Q: Which surface of the target, a bacterial PIN domain-containing protein, does this nanobody cover?

A: A mostly helical patch with adjoining loops, mixing hydrophobic and polar side chains. All structures and binding effects here are predicted, not measured.

Q: The target sequence is: MYIDTSCLFAFYIYETNSNHVDELINKSPDVFISRLTLIEMLSSLKKRARMNEISNSSVKKIYALFKDHISIGIFQVLDLDSLVFSNAEILLSSTSTPLRTLDALHLAVASENNLKIFTFDKTLIKAAKELQIGTLD

The starting binder, our first parent, is: QVQLVESGGGLVQAGGSLRLSCAASGSAISDYSMGWYRQAPGKQRDFLAVITSGGKTYYADSVKGRFTISRDNAKNTAYLQMNSLKVEDTAVYYCAAYRVGVGVVIYWGQGTQVTVSS

Here is the predicted structure of the unmutated complex.
């Protein structure tokens, strides 16, 4: 399965959906993210620190743990190639759902790799269904 | 607060085996992922293995097939079985507990020395 940054964030920072994310990751044989996800995760952590919700030390510790988890295969990182960008353009042209640029790239990565997407973003779920990209509950 | 104490380190000949234990206190480890790291003198800390709260295991390529991580939630203890030890496995071995959330990401043990002689 391919998970988006909102789900990945819930795996590291406790919130309402954290138990659901933990269970899904533990039962899934392969969990995919992309290089876009790495940047979004760091950006989201730094935003929380600027809002004084976590410390700058916590940002470093959480991101180091995330990199450790990648290094041993808990998360498998997919690259964004030119076909992913071309498919994102096609997906944006094909949906009436208001997709953001980054959301279209996530859908394109999932589609290119024949992966189902898991996300808490209702707009992304709607777009995925409209575009016949598999989703997980 | 979780406190972790490693044990089972020592001197062993190359090709030998050791079992490391990581005893936890303060909280039940059933909610935690448990990991093992090592650090040789003058080197960066290496991430070796993790066992999730659900029991799924992951290993670094350098130890895959030789090391086995396990947990016993009833004893509040994680283990690292190390087989076919090599001189390059000589390091201080650290246990870690991962429960992400409010403020503290990782709890660390004090470390236990493993020395592999030829």
């Amino acid at each position: 399965m391919y998970i988006d940054t909102s789900c990945l964030f819930a795996f590291y920072i406790y919130e309402t959906n954290s138990n659901h994310v933990d269970e899904l990751i533990n039962k899934s044989p392969d969990v995919f993210i992309s290089r876009l996800t790495l940047i979004e995760m760091l950006s989201s952590l730094k935003k929380r620190a600027r809002m004084n919700e976590i410390s700058n030390s916590s940002v470093k510790k959480i991101y180091a743990l995330f990199k450790d988890h990648i290094s041993i295969g808990i998360f498998q990182v997919l690259d964004l190639d030119s076909l992913v960008f071309s498919n994102a353009e096609i997906l944006l042209s094909s949906t009436s759902t208001p997709l953001r640029t980054l959301d279209a790239l996530h859908l394109a990565v999932a589609s290119e790799n024949n992966l189902k997407i898991f996300t808490f973003d209702k707009t992304l779920i709607k777009a995925a269904k409209e575009l016949q990209i598999g989703t997980l509950d | 607060q979780v406190q972790l104490v490693e044990s089972g380190g020592g001197l062993v000949q190359a090709g030998g085996s050791l079992r490391l234990s990581c005893a936890a206190s303060g909280s039940a480890i059933s909610d935690y992922s448990m990991g093992w790291y090592r650090q040789a003198p003058g080197k960066q800390r290496d991430f070796l293995a993790v066992i999730t709260s659900g029991g799924k295991t992951y290993y670094a390529d350098s130890v895959k097939g030789r090391f086995t991580i396990s947990r016993d939630n009833a004893k509040n203890t994680a283990y690292l079985q190390m087989n076919s030890l090599k001189v390059e496995d000589t390091a201080v071995y650290y246990c870690a507990a991962y429960r992400v959330g409010v403020g503290v990401v990782i709890y660390w043990g004090q470390g236990t020395q493993v020395t592999v002689s030829s």

Numbering is sequential along each chain, without an antibody scheme. What does the binder substitution Y58I do?

A: Tyr58, in CDR2, rests against target Ile72, Gly73 and Ile74. This step is expected to hurt badly. No reliable binding pose emerges, suggesting that a branched hydrophobic side chain cannot replace a flat ring here.

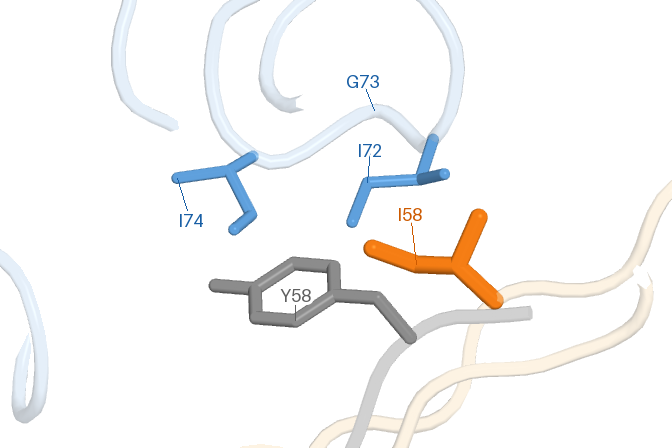
Y58I beside target Ile72, Gly73 and Ile74, with the old side chain gray, the new one orange and target residues blue. The close-ups each come from a single predicted structure, whose polar contacts are dashed; a bond that most other predictions lack is treated as absent in the text.

Q: What about G101R+I106P?

A: In CDR3, Gly101 grazes target Tyr12 and Tyr14, and Ile106 grazes target Leu65. The pair is expected to hurt greatly, and leaves the binder's placement uncertain. Arginine may fit poorly, or proline may distort the loop.

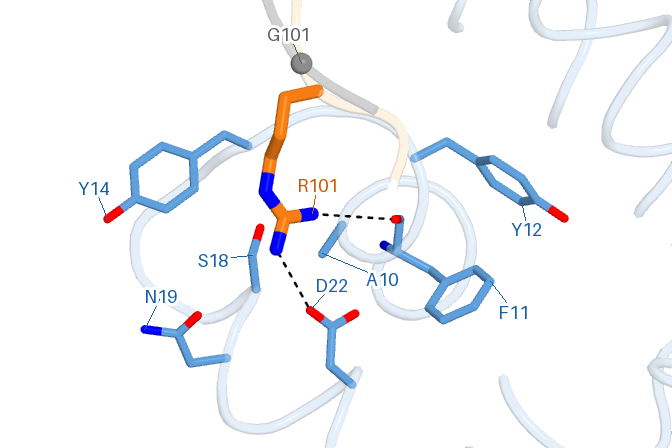
G101R near target Tyr12, Tyr14, Asn19 and Asp22.

Q: And K56S+Y58R+Y98S?

A: Lys56 in CDR2 hydrogen-bonds to the backbone of target Ser28, Tyr58 covers the target's Ile72 patch, and Tyr98 in CDR3 meets target Leu65. Replacing them is expected to hurt severely. The complex cannot be modelled with confidence, perhaps because both aromatic packing and lysine's reach are lost.

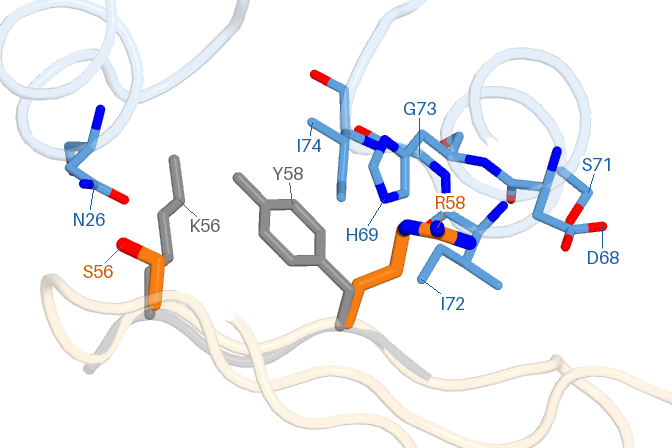
Y58R and K56S overlaid on the parent's pose, near target Asn26, Ile72 and Ile74.

Q: How does G54W+Y58S+V100I fare?

A: Gly54 in CDR2 brushes target Asn26, Tyr58 lies on the Ile72 patch, and Val100 in CDR3 contacts target Phe11. The combination is expected to hurt, so the starting design remains the parent. There is no dependable pose to inspect, though losing the ring at 58 is a plausible cause.

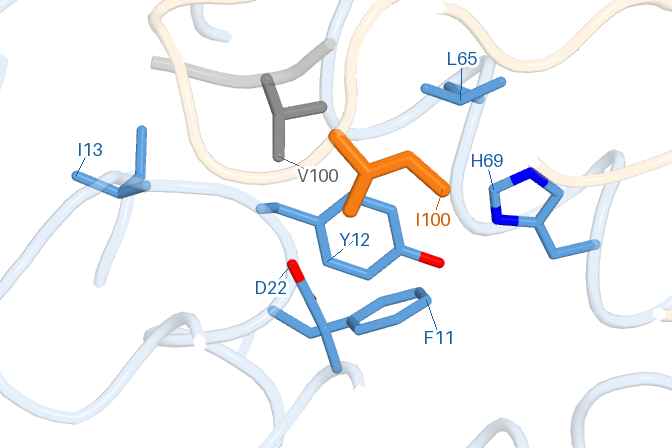
V100I near target Phe11, Asp22 and His69.

Q: What happens with G54Y+V104I?

A: Gly54 has only that light touch on target Asn26, while Val104 in CDR3 has no lasting contact. This step is expected to help, and it becomes the parent. Tyr54 now lies against target Asp22, Glu23 and Asn26, and Ile104 reaches target Lys61 and Ile62. Binder Lys56 also settles against Asn26. The larger side chains probably fill unused space beside the target's helices, though neither can be credited alone.

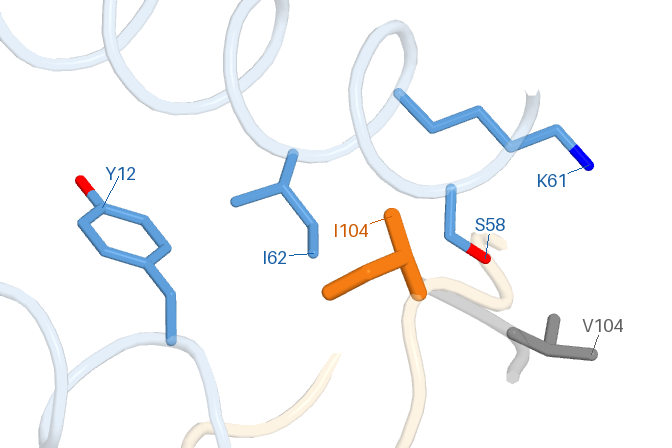
V104I beside target Tyr12, Lys61 and Ile62.

Q: On that parent, what does S33N+Y58F+G101Y do?

A: Ser33 in CDR1 makes no steady contact, Tyr58 covers the Ile72 patch, and Gly101 now shares a backbone hydrogen bond with target Tyr14. Together the substitutions are expected to help, and all are carried forward.

Asn33 still has no consistent partner, and Phe58 keeps the same packing, suggesting that the hydroxyl is dispensable. Tyr101 spreads across target Tyr12, Ile13, Tyr14, Ser18, Asn19 and Asp22, hydrogen-bonding to Asn19, while binder Val100 loses contact with Asp22. A ring with a polar tip seems suited to this partly aromatic, partly polar surface, but its contribution is not isolated.

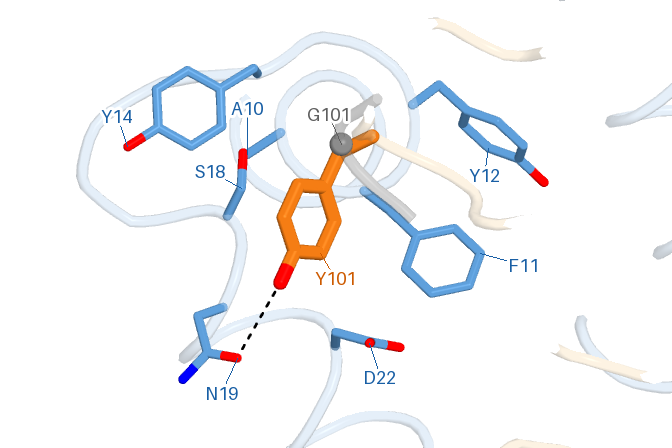
G101Y among target Tyr12, Tyr14, Ser18, Asn19 and Asp22.

Q: What about V50Y alone?

A: Val50, in CDR2, sits against target Ile72. Tyrosine here is expected to hurt badly. It contacts target His69, Ile72 and Ile74 and hydrogen-bonds to His69. Binder Lys56 gains a hydrogen bond to the backbone of target Ile25, as does Tyr101 to target Asp22. However, binder Tyr98 loses its packing and hydrogen bond with His69, and Val100 leaves target Phe11. The bulky ring probably competes for His69 and unsettles CDR3, so new contacts need not mean a better interface.

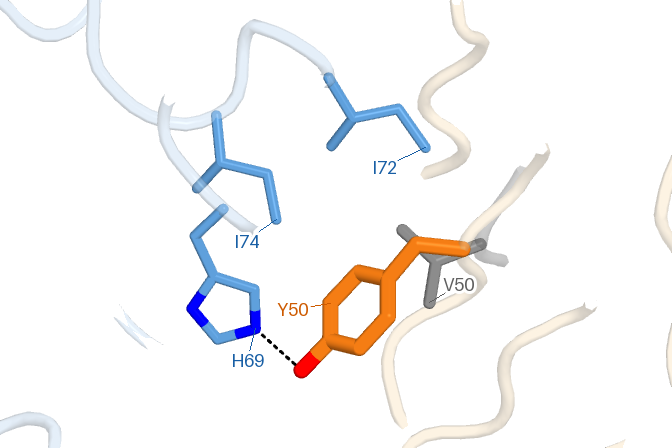
V50Y beside target His69, Ile72 and Ile74.

Q: And K56D+V100I?

A: Lys56 leans on target Asn26 and bonds to the Ser28 backbone, while Val100 touches target Phe11. These changes are expected to hurt greatly, with no trustworthy pose resulting. Aspartate cannot donate lysine's hydrogen bond, and isoleucine might crowd Phe11; either could be responsible.

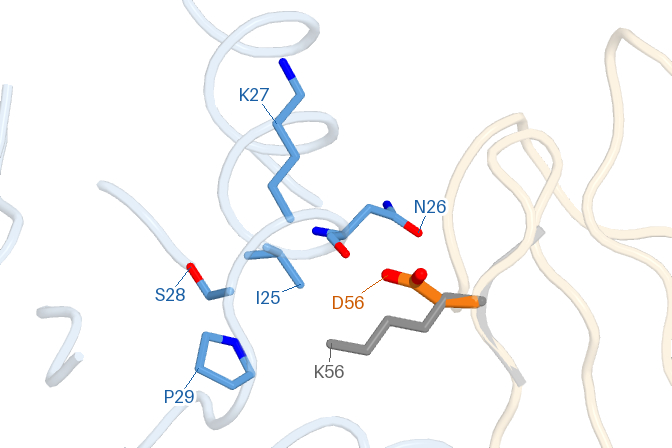
K56D overlaid on the parent's pose, near target Asn26 and Ser28.

Q: How about Y59N+V100A?

A: Tyr59 in CDR2 only skims target Ile72, and Val100 rests on target Phe11. This step is expected to hurt severely. Both new residues keep those contacts, although binder Tyr101 loses its packing against target Asn19. The contacts do not explain so large a setback.

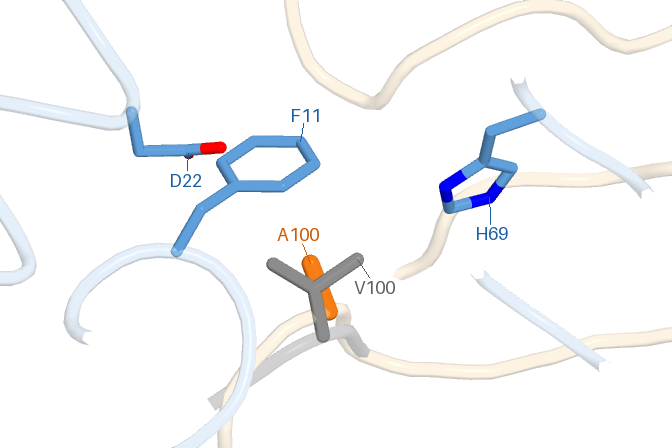
V100A near target Phe11, Asp22 and His69.

Q: What comes of F58Y+V100L+Y101R?

A: Phe58 covers the Ile72 patch, Val100 meets target Phe11, and Tyr101 fills the site around target Tyr14 and Asn19. The set is expected to hurt a great deal, and the binder has no clear placement. Since tyrosine serves at 58 in earlier parents, the CDR3 substitutions are the likelier cause.

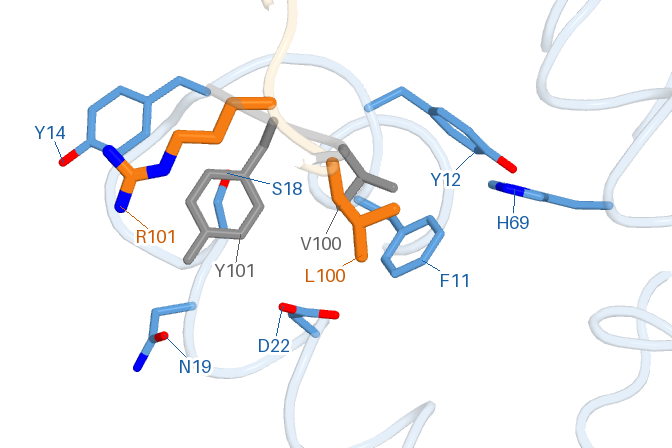
Y101R and V100L overlaid on the parent's pose, near target Phe11, Tyr14 and Asn19.

Q: What does V102L do?

A: Val102, in CDR3, has no stable contact with the target. Leucine is expected to help, giving a new parent. It just brushes target Tyr14, while neighbouring binder Tyr101 gains a backbone-to-backbone hydrogen bond with target Phe11. The benefit may therefore be indirect, through a better-seated loop.

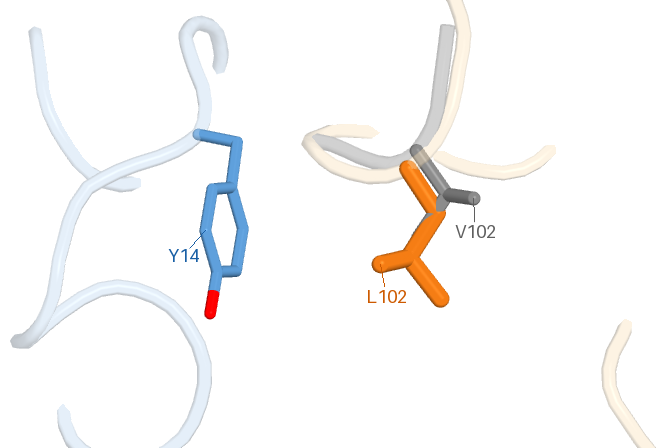
V102L beside target Tyr14.

Q: And Y54R+Y98R+Y101K?

A: Tyr54 lies on target Glu23 and Asn26. Tyr98 contacts target Leu65 and bonds to His69, and Tyr101 bonds to target Phe11 and Asn19. Exchanging them is expected to hurt badly. No convincing pose remains. Despite nearby acidic residues, flexible positive side chains apparently cannot replace this set of rings.

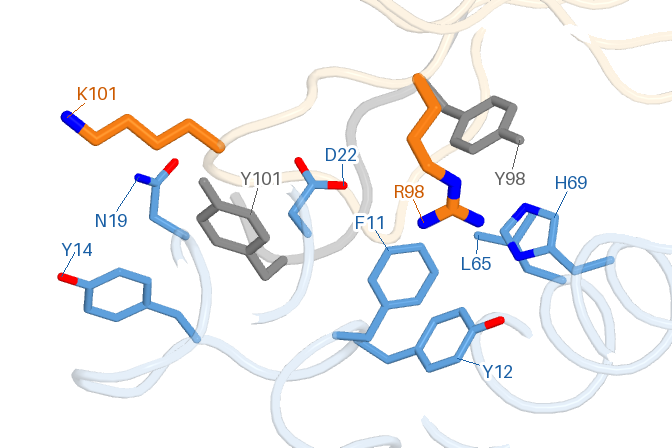
Y101K and Y98R overlaid on the parent's pose, near target Tyr14, Asn19, Leu65 and His69.

Q: What about T52D+Y98W+Y101F?

A: Thr52 in CDR2 hydrogen-bonds to target Asn26, Tyr98 to target His69, and Tyr101 to target Asn19. This combination is expected to hurt greatly, leaving the pose unresolved. Each substitution alters or removes a hydrogen-bonding group, so keeping rings at 98 and 101 may not be enough.

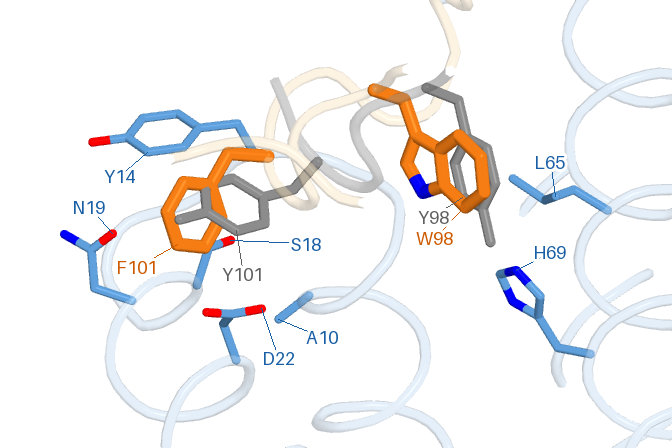
Y101F and Y98W near target Tyr14, Asn19, Leu65 and His69.

Q: How does K56Y+Y101W compare with the parent?

A: Lys56 bonds to the target backbone at Asn26 and Ser28, while Tyr101 occupies its site around target Asn19. The pair is expected to hurt severely. The binder cannot be placed reliably, possibly because lysine's bonds disappear or tryptophan is too large.

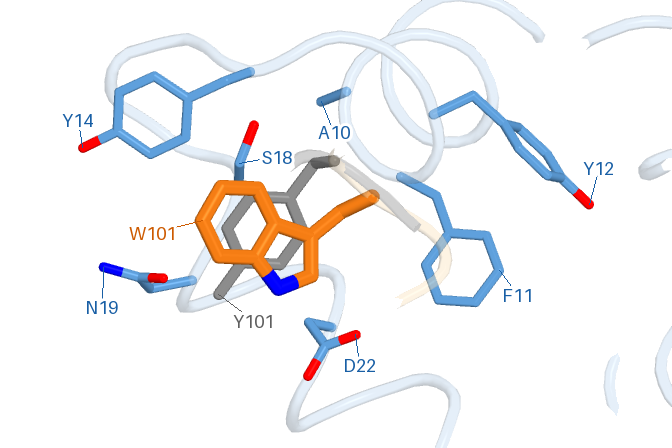
Y101W among target Phe11, Tyr14, Asn19 and Asp22.

Q: And F58M?

A: Phe58 lies across target Ile72, Gly73 and Ile74. Methionine is expected to hurt badly, and the parent stays. As with isoleucine, no secure pose appears, suggesting that this patch needs a broad aromatic face as well as hydrophobicity.

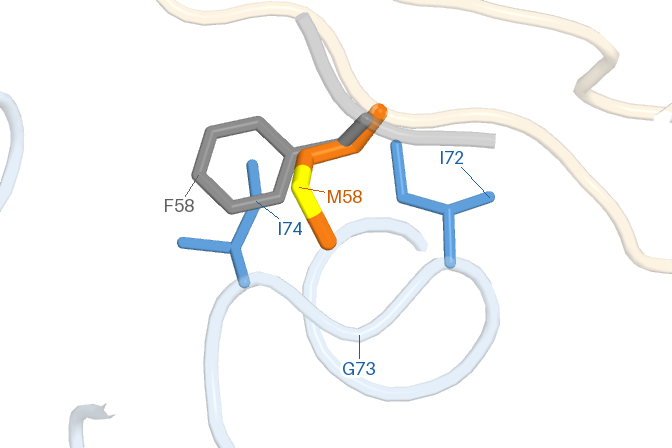
F58M beside target Ile72, Gly73 and Ile74.

Q: Which design is best overall?

A: The one carrying S33N+G54Y+Y58F+G101Y+V102L+V104I, predicted to be far better than the start, with a confidently modelled interface.

Its sequence is: QVQLVESGGGLVQAGGSLRLSCAASGSAISDYNMGWYRQAPGKQRDFLAVITSYGKTFYADSVKGRFTISRDNAKNTAYLQMNSLKVEDTAVYYCAAYRVYLGIVIYWGQGTQVTVSS

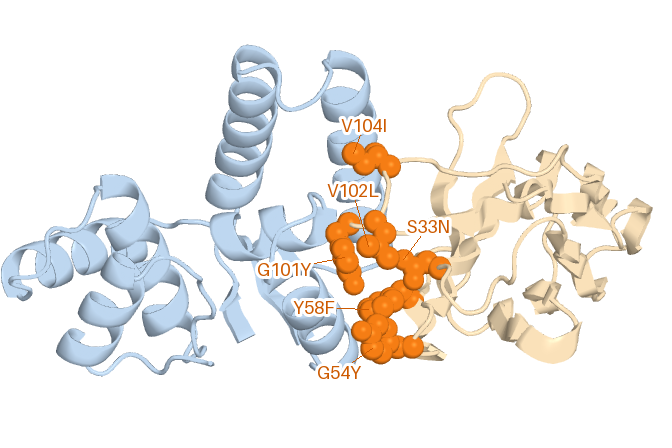
The final complex, with the target pale blue, the binder pale orange and side chains that differ from the start as orange spheres.

Q: What does this target want from a binder?

A: The predictions favor hydrophobic cover for target Ile72: phenylalanine or tyrosine at binder position 58, compact Val50 and framework Phe47, with framework Tyr37 bonding to nearby target Asp68. Around target Asn26, they favor hydrogen bonds from binder Thr52 and Lys56, alongside the Tyr54 ring.

In CDR3, they favor tyrosines that both pack and hydrogen-bond, Tyr98 at target His69 and Tyr101 at target Asn19. Val100 meets target Phe11, Ile104 meets target Ile62, and Leu102 may help seat the loop.

The clearest things to avoid are a nonaromatic residue at 58 and a bulky ring at 50. Replacing Lys56, Tyr98, Val100 or Tyr101 also looks unfavorable, though that evidence comes only from combined substitutions.